The target is a DUF5133 domain-containing protein from Actinomycetes. Its binding site is a largely helical surface with an adjoining loop, and the binder is an antibody Fv. All structures and binding changes described here are computed, and none is confirmed by measurement.

Target sequence: MLVPDPKVVRTLLTRYASLRIAQAEREKPQTAGELADVSRALCATMGASSVEEAIVKADALLTASRRAAGGDGDLSLAV

Starting design: VH: QVQLVQSGAEVKKPGASVKVSCKAFGYTFTSHDIHWVRQAPGQGLEWVGWIVIKYNVANYAQKFQGRVTMTRDTSISTAYMELSRLRSDDTAVYYCARQNNDYMPLDIWGQGTMVTVSS VL: DIQMTQSPSSVSASVGDRVTIACRASESVSSKLNWYQQRPGKAPQLLIYAASSLQSGVPSRFSGSGSGTDFTLTINSLQPEDFATYYCQQSKYRPWTFGGGTKLEIK

The predicted pose of the binder on its target:
Amino acid sequence: MLVPDPKVVRTLLTRYASLRIAQAEREKPQTAGELADVSRALCATMGASSVEEAIVKADALLTASRRAAGGDGDLSLAV
Amino acid sequence: QVQLVQSGAEVKKPGASVKVSCKAFGYTFTSHDIHWVRQAPGQGLEWVGWIVIKYNVANYAQKFQGRVTMTRDTSISTAYMELSRLRSDDTAVYYCARQNNDYMPLDIWGQGTMVTVSS
Amino acid sequence: DIQMTQSPSSVSASVGDRVTIACRASESVSSKLNWYQQRPGKAPQLLIYAASSLQSGVPSRFSGSGSGTDFTLTINSLQPEDFATYYCQQSKYRPWTFGGGTKLEIK
């Protein structure tokens, strides 16, 4: 797929964020390994060379996806 | 022992597709990524792309985008590369290689699969 | 894409000689520079990773140095089994790119 599926991107970003929180709370080798794995998956999905670059691209894609969906009367956080 | 074993040589006509397999032995297949690298006769090495085995997501060099698909079957520890709309300049040995970790890339290579595209 | 330039493209040397191979990246790859050895008819084998770290089982006569854009592979006291083609490869940016190779031949 030339353009990543926003659902896949959101799933990977959510996983990444959860692992970063877990690693910050308690540093474990297993958590570090899982974080490295999801970081590489984000890089592959977004065509990026670093996880920092991948996150920037993923945020932009998800923002664009929300704008397209929101333009047709999407739900707001106040709902 | 850690090794990657690839499928046998293929002879194809222009316009056809080829699917090369790469079976892993001696390590946890889902813990390491697989890269594909090709080498035309008498030429250097060219990176085709890679697949993150654990998450089943792949990324390809731009020149192959739209013609290559990398997949895997974790139940038989096997990665695949499929290249479509073959042309004569796709004639090469295709290698799969394991990425050990973020610091030590491509530590284990398959034996290579010769793909010959001729009319 | 990061262009990797190797020099020389070939070199003739004798057993016991010291050989130096250069690799230059078109922009900084920091220390994410790897070296591979390929014997005729065989798959490449990882020799050096992270610019200067020797892969397990690689003889100590091999060494790597450099960072950023300029890298060197040095082989001290060449042995008969060292006559092969050597490739540098950057692993900082996708697509990963290889140098054109340096063929080391027996004089």

Binder residues carry the prefix H: (heavy chain) or L: (light chain), and target residues have none. Numbering is sequential along each chain rather than by an antibody scheme.

Initially, H:Asp33 forms a salt bridge with Arg40, and H:Lys54 with Asp37. In CDR-H2, H:Trp50, H:Val52, H:Tyr55, H:Val57 and H:Asn59 cover the helical face around Ala41 and Ala44, while L:Tyr93 and L:Arg94 meet the loop at Ser49. Each step modifies the reference, meaning the best design so far.

## Step 1

H:S31W with H:Q99E is expected to lower affinity sharply. In the reference, H:Ser31 of CDR-H1 has no lasting target contact, and H:Gln99 of CDR-H3 only grazes Arg40. The variant cannot be placed reliably on the target, a loss these sparse contacts do not explain. The pair is dropped.

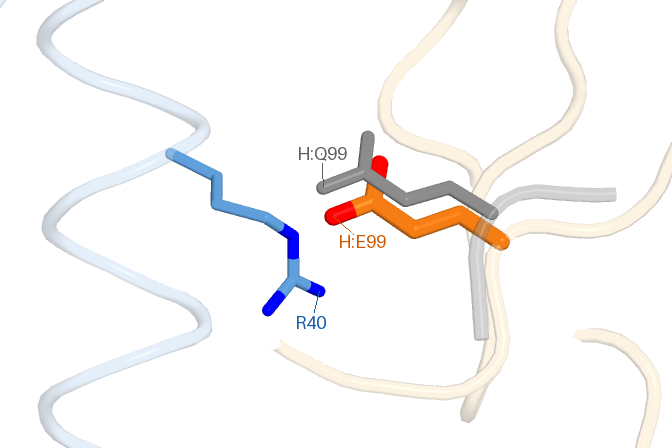
H:Q99E is shown beside Arg40, with the old side chain gray, the new one orange and the target blue. Here and below, any dashes link polar atoms that lie close in one sampled model; only those that persist from model to model count as bonds in the text.

## Step 2

H:K54N with H:N59M makes the binder far inferior to the reference in predicted binding. Asparagine cannot keep the salt bridge to Asp37, and a methionine side chain cannot reproduce the hydrogen bond from H:Asn59 to the Ala44 backbone. Either loss could explain why no dependable complex emerges. Neither replacement is kept.

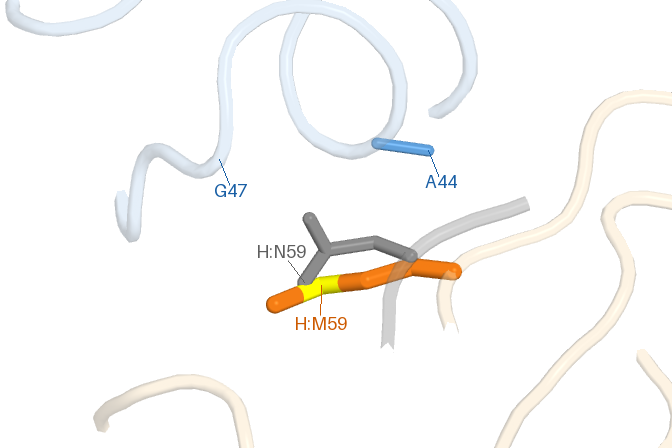
H:N59M is shown with Ala44 and Gly47.

## Step 3

Once H:D33W and H:Y55T are made, the binder is predicted to grip far more loosely, so the reference stands. Tryptophan removes the CDR-H1 charge paired with Arg40, and threonine is probably too short to span Leu12, Asp37, Val38 and Ala41 as the tyrosine does. The variant's own contacts are uncertain.

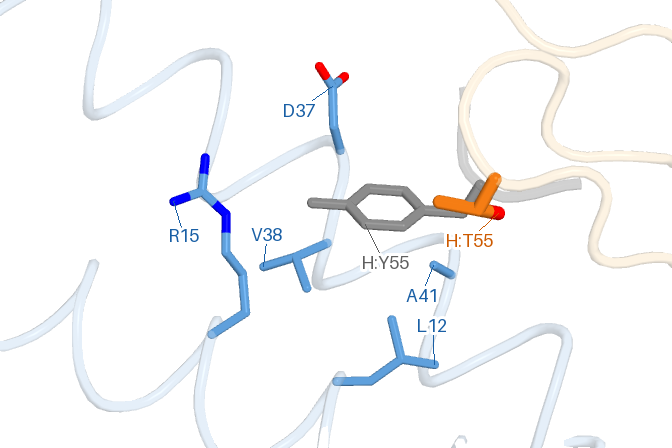
H:Y55T is laid onto the reference pose beside Leu12, Arg15, Asp37, Val38 and Ala41.

## Step 4

Relative to the reference, H:Y55L with H:N59Y greatly weakens the modelled association and is discarded. Leucine is hydrophobic but lacks the broad ring that lies on the helix, while tyrosine may be too bulky where H:Asn59 meets Ala44. Without a trustworthy pose, both explanations remain inferences.

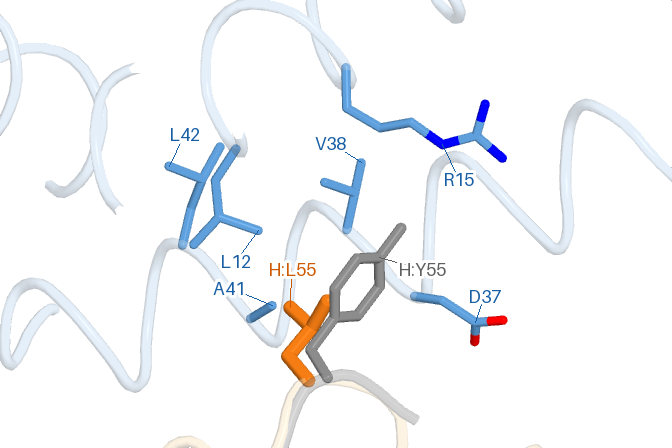
H:Y55L is overlaid on the reference pose near Leu12, Asp37, Val38 and Ala41.

## Step 5

With H:K54D and H:N59T, the binder is computed to bind far less avidly. Aspartate puts a negative charge where lysine pairs with Asp37, plausibly turning attraction into repulsion, and the shorter threonine may not reach the Ala44 backbone. No clear binding mode results, and the reference is unchanged.

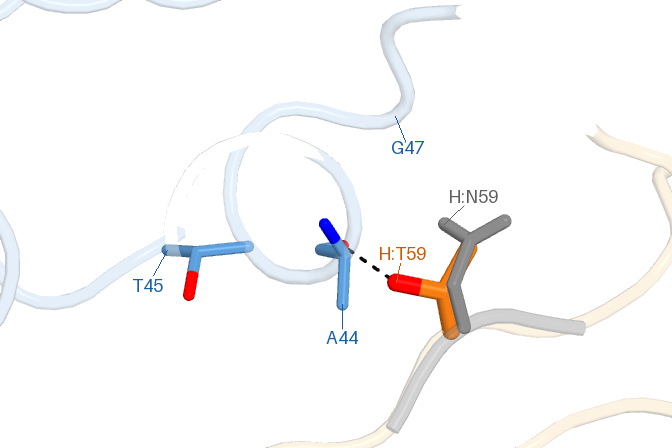
H:N59T is shown with Ala44, Thr45 and Gly47.

## Step 6

For the H:Q99M and H:P105A variant, predicted affinity rises. Methionine only brushes Arg40, as glutamine does, and neither proline nor alanine at H:105 makes a steady contact. However, their CDR-H3 neighbours H:Asn101 and H:Met104 now rest against Arg40, suggesting that the pair lets the loop settle closer to it. This variant becomes the reference.

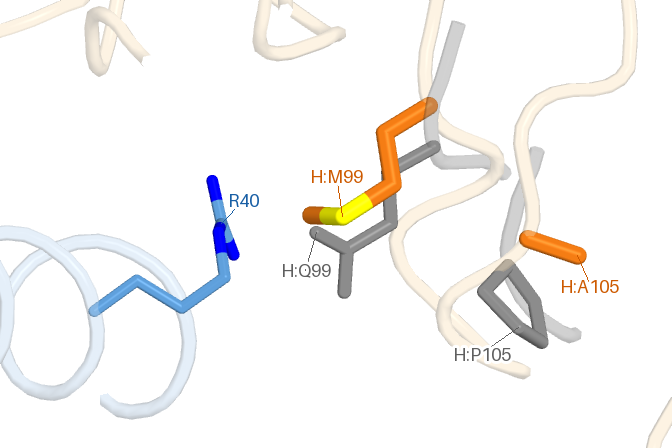
H:Q99M and H:P105A are shown with Arg40.

## Step 7

H:K54S with L:R94T is expected to lower affinity greatly and is not retained. Serine gives up the charge pairing with Asp37. L:Arg94 of CDR-L3 bonds to Ser49 through its backbone, which threonine could in principle preserve, but the variant's placement is too uncertain to tell.

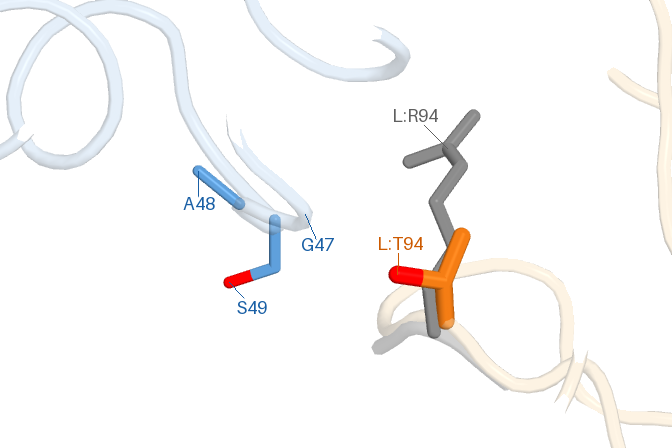
L:R94T is shown with Gly47, Ala48 and Ser49.

## Step 8

In predicted binding, H:S31D with L:K32E makes the binder superior to the reference. Neither position, in CDR-H1 or CDR-L1, touches the target steadily before or after, although H:Tyr55 gains a hydrogen bond to Arg15. The added negative charge may suit a site bearing Arg15 and Arg40, but direct contacts do not establish this. Both replacements are carried forward.

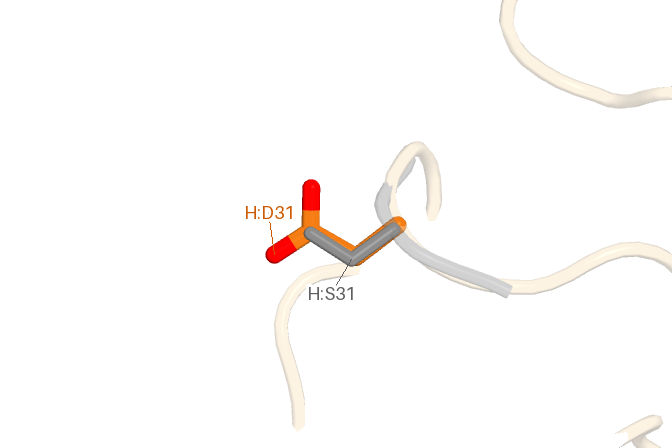
H:S31D is shown with no target residue near enough to draw.

## Step 9

Once H:N101D and L:Y93I are made, the modelled grip loosens. H:Asp101 stays against Arg40 and adds a salt bridge to it, but also lies close to the like-charged Asp37, which may outweigh that gain. L:Ile93 sits against Ser49, which the reference tyrosine now only skims, and its effect cannot be separated. The pair is dropped.

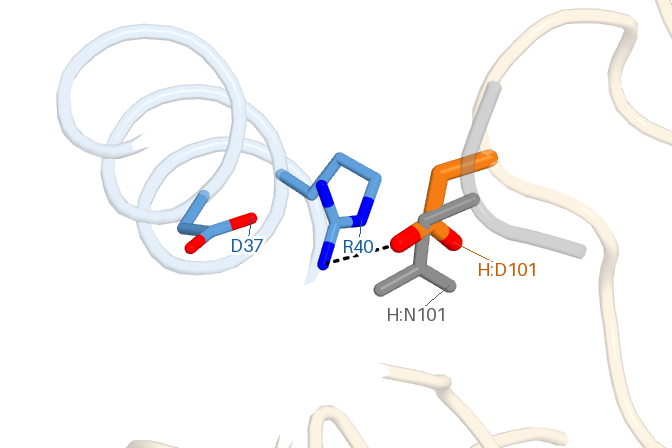
H:N101D is shown with Asp37 and Arg40.

## Step 10

Relative to the reference, H:V57L with L:K92R greatly weakens the predicted association. H:Val57 fits against Ala41, where the longer leucine may fit less well, whereas L:Lys92 of CDR-L3 scarcely reaches Ser49. The variant has no well-defined pose and is set aside.

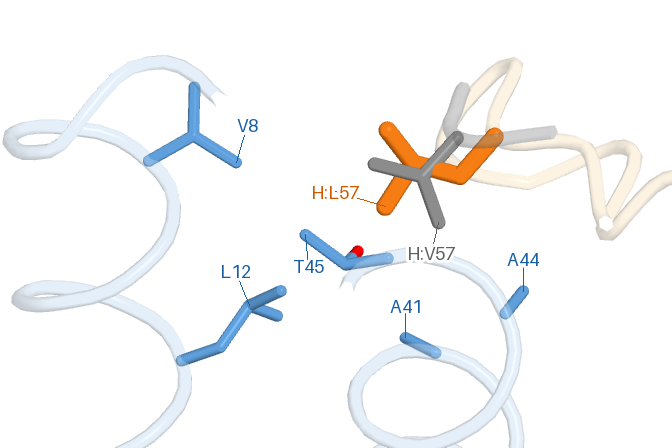
H:V57L is shown with Val8, Leu12, Ala41, Ala44 and Thr45.

## Step 11

With H:V52Y and L:R94T, the binder is predicted to bind far less avidly. H:Val52 lies against Arg40 and Ala41, probably leaving little room for an aromatic ring, and threonine again replaces the arginine whose backbone bonds to Ser49. The new contacts cannot be assigned, and the reference stands.

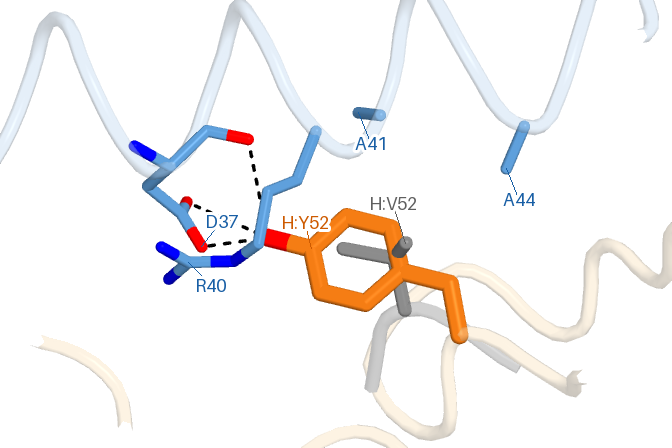
H:V52Y is shown with Asp37, Arg40, Ala41 and Ala44.

## Step 12

For the H:Y55T and L:R94Q variant, computed affinity falls steeply. The reference tyrosine covers Leu12, Arg15, Asp37, Val38 and Ala41 and hydrogen-bonds to Arg15, a reach threonine is unlikely to match. Glutamine also removes the positive charge beside the Ser49 loop. No reliable complex is obtained, and neither replacement is kept.

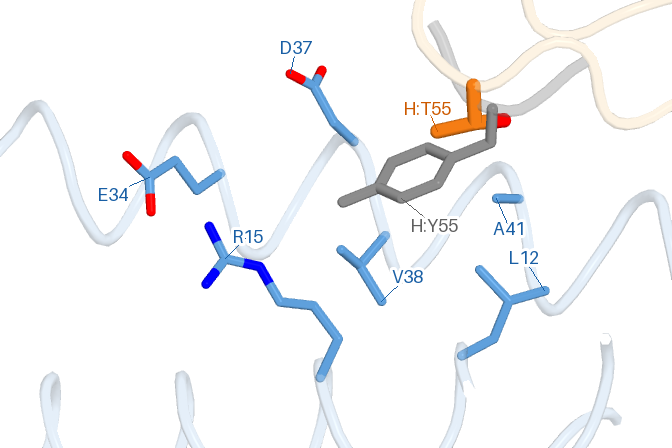
H:Y55T is shown with Leu12, Arg15, Glu34, Asp37, Val38 and Ala41.

## Step 13

H:V52L with H:Y55F is expected to lower affinity sharply and is discarded. Although both replacements are conservative, the binding mode becomes uncertain. Leucine may crowd Arg40 and Ala41, and phenylalanine lacks the hydroxyl available for bonding to Arg15. Either could be responsible.

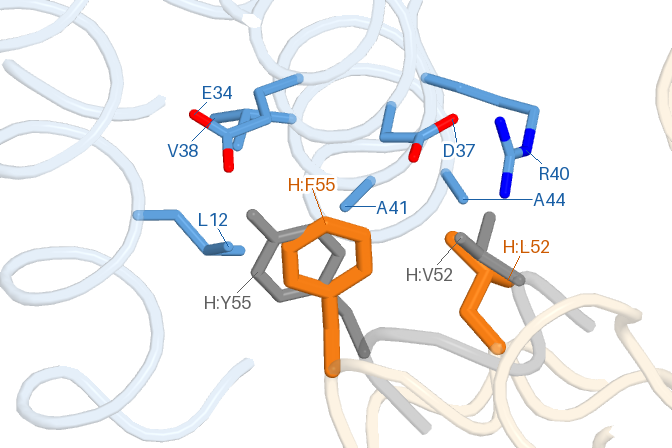
H:Y55F and H:V52L are shown near Leu12, Asp37, Val38, Arg40 and Ala41.

## Step 14

H:Y103D with H:M104W makes the binder superior to the reference in modelled binding. Tryptophan takes over the methionine's contact with Arg40, and its flat, electron-rich ring is a plausible partner for a guanidinium group. Position H:103 has no lasting contact either way, while L:Arg94 gains packing against Ser49. The two CDR-H3 replacements share the credit and enter the reference.

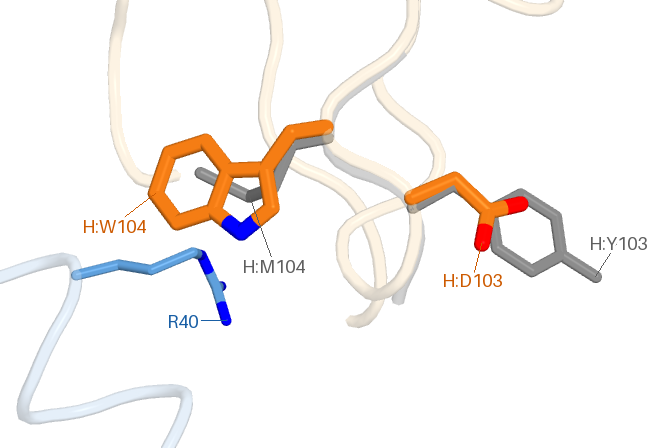
H:M104W and H:Y103D are shown with Arg40.

## Step 15

Once H:V57L and L:R94H are made, the binder is predicted to grip far more loosely. H:Leu57 contacts Val8 and Leu12 instead of Ala41. L:His94 keeps the reference's hydrogen bonds to the Ala48 backbone and to Ser49, but loses the packing against Ser49. Close fit therefore seems to matter even when these bonds survive. The pair is dropped.

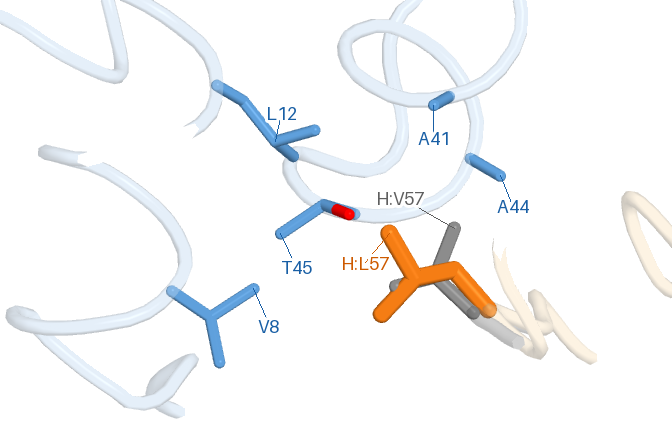
H:V57L is shown among Val8, Leu12, Ala41, Ala44 and Thr45.

## Step 16

Relative to the reference, H:V57R with H:W104F greatly weakens the computed association. Arginine brings a long, charged side chain to the small nonpolar contact at Ala41, probably a poor match, and phenylalanine offers Arg40 a smaller ring. The variant cannot be positioned with confidence and is not retained.

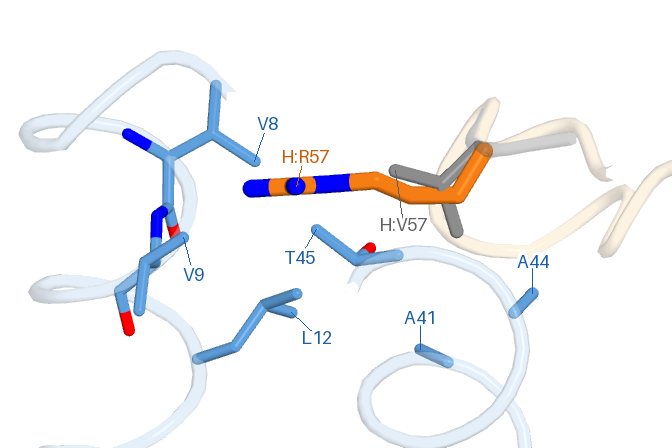
H:V57R is laid onto the reference pose near Val8, Leu12, Ala41 and Ala44.

## Step 17

With H:W104D and L:Y93K, the binder is expected to bind less avidly. Despite its complementary charge, H:Asp104 loses the tryptophan's contact with Arg40. L:Lys93 only grazes Ser49, like the tyrosine, but neighbouring L:Arg94 loses its hold on Ala48 and Ser49. Both losses may contribute, and the reference stands.

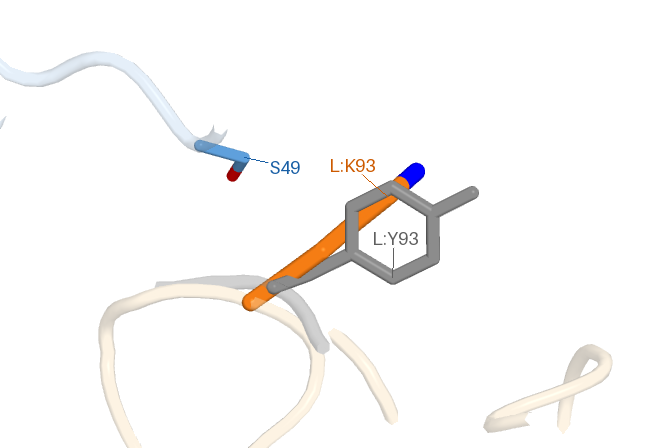
L:Y93K is shown with Ser49.

## Final design

The best design is that of step 14, which carries H:S31D, H:Q99M, H:Y103D, H:M104W, H:P105A and L:K32E. It is predicted to bind far better than the starting design, with a confidently modelled interface.

Final sequence: VH: QVQLVQSGAEVKKPGASVKVSCKAFGYTFTDHDIHWVRQAPGQGLEWVGWIVIKYNVANYAQKFQGRVTMTRDTSISTAYMELSRLRSDDTAVYYCARMNNDDWALDIWGQGTMVTVSS VL: DIQMTQSPSSVSASVGDRVTIACRASESVSSELNWYQQRPGKAPQLLIYAASSLQSGVPSRFSGSGSGTDFTLTINSLQPEDFATYYCQQSKYRPWTFGGGTKLEIK

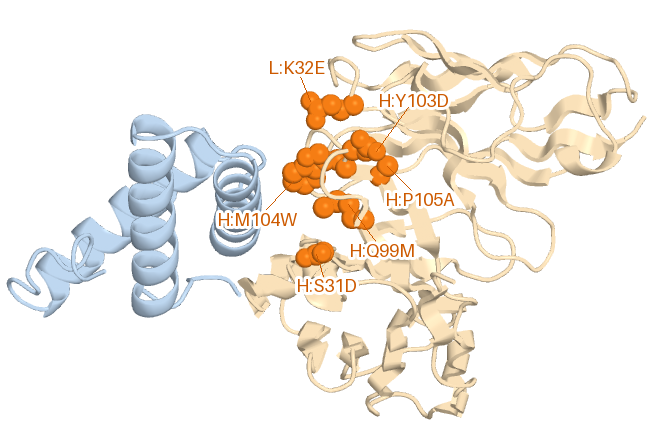
The final complex is shown with the target pale blue, the binder pale orange and the side chains that differ from the start as orange spheres.

## What the predictions favor

The predictions favor keeping complementary charges on the helix, with H:Asp33 facing Arg40 and H:Lys54 facing Asp37. Around them, the favored design has compact valines at H:52 and H:57 against Ala41, H:Trp50 over Arg40 and Ala44, and H:Asn59 bonded to the Ala44 backbone. The broad ring of H:Tyr55 spans Leu12, Asp37, Val38 and Ala41, although its bond to Arg15 is absent from the final model. At the edges, L:Arg94 holds Ala48 and Ser49, and framework residue H:Gln65 bonds to the Met1 backbone.

The predicted gains come from outside the original contacts, through CDR-H3 changes that set H:Asn101 and a large side chain at H:104 against Arg40, and through pairs that add acidic residues at non-contacting positions. Aspartate at H:101, near Asp37, or at H:104 appears only in variants predicted to bind less well. Every pair that alters H:Asp33, a CDR-H2 contact or L:Arg94 fares far worse, so changes of size or charge there are best avoided. Because all replacements are made in pairs, these preferences for single positions remain inferences.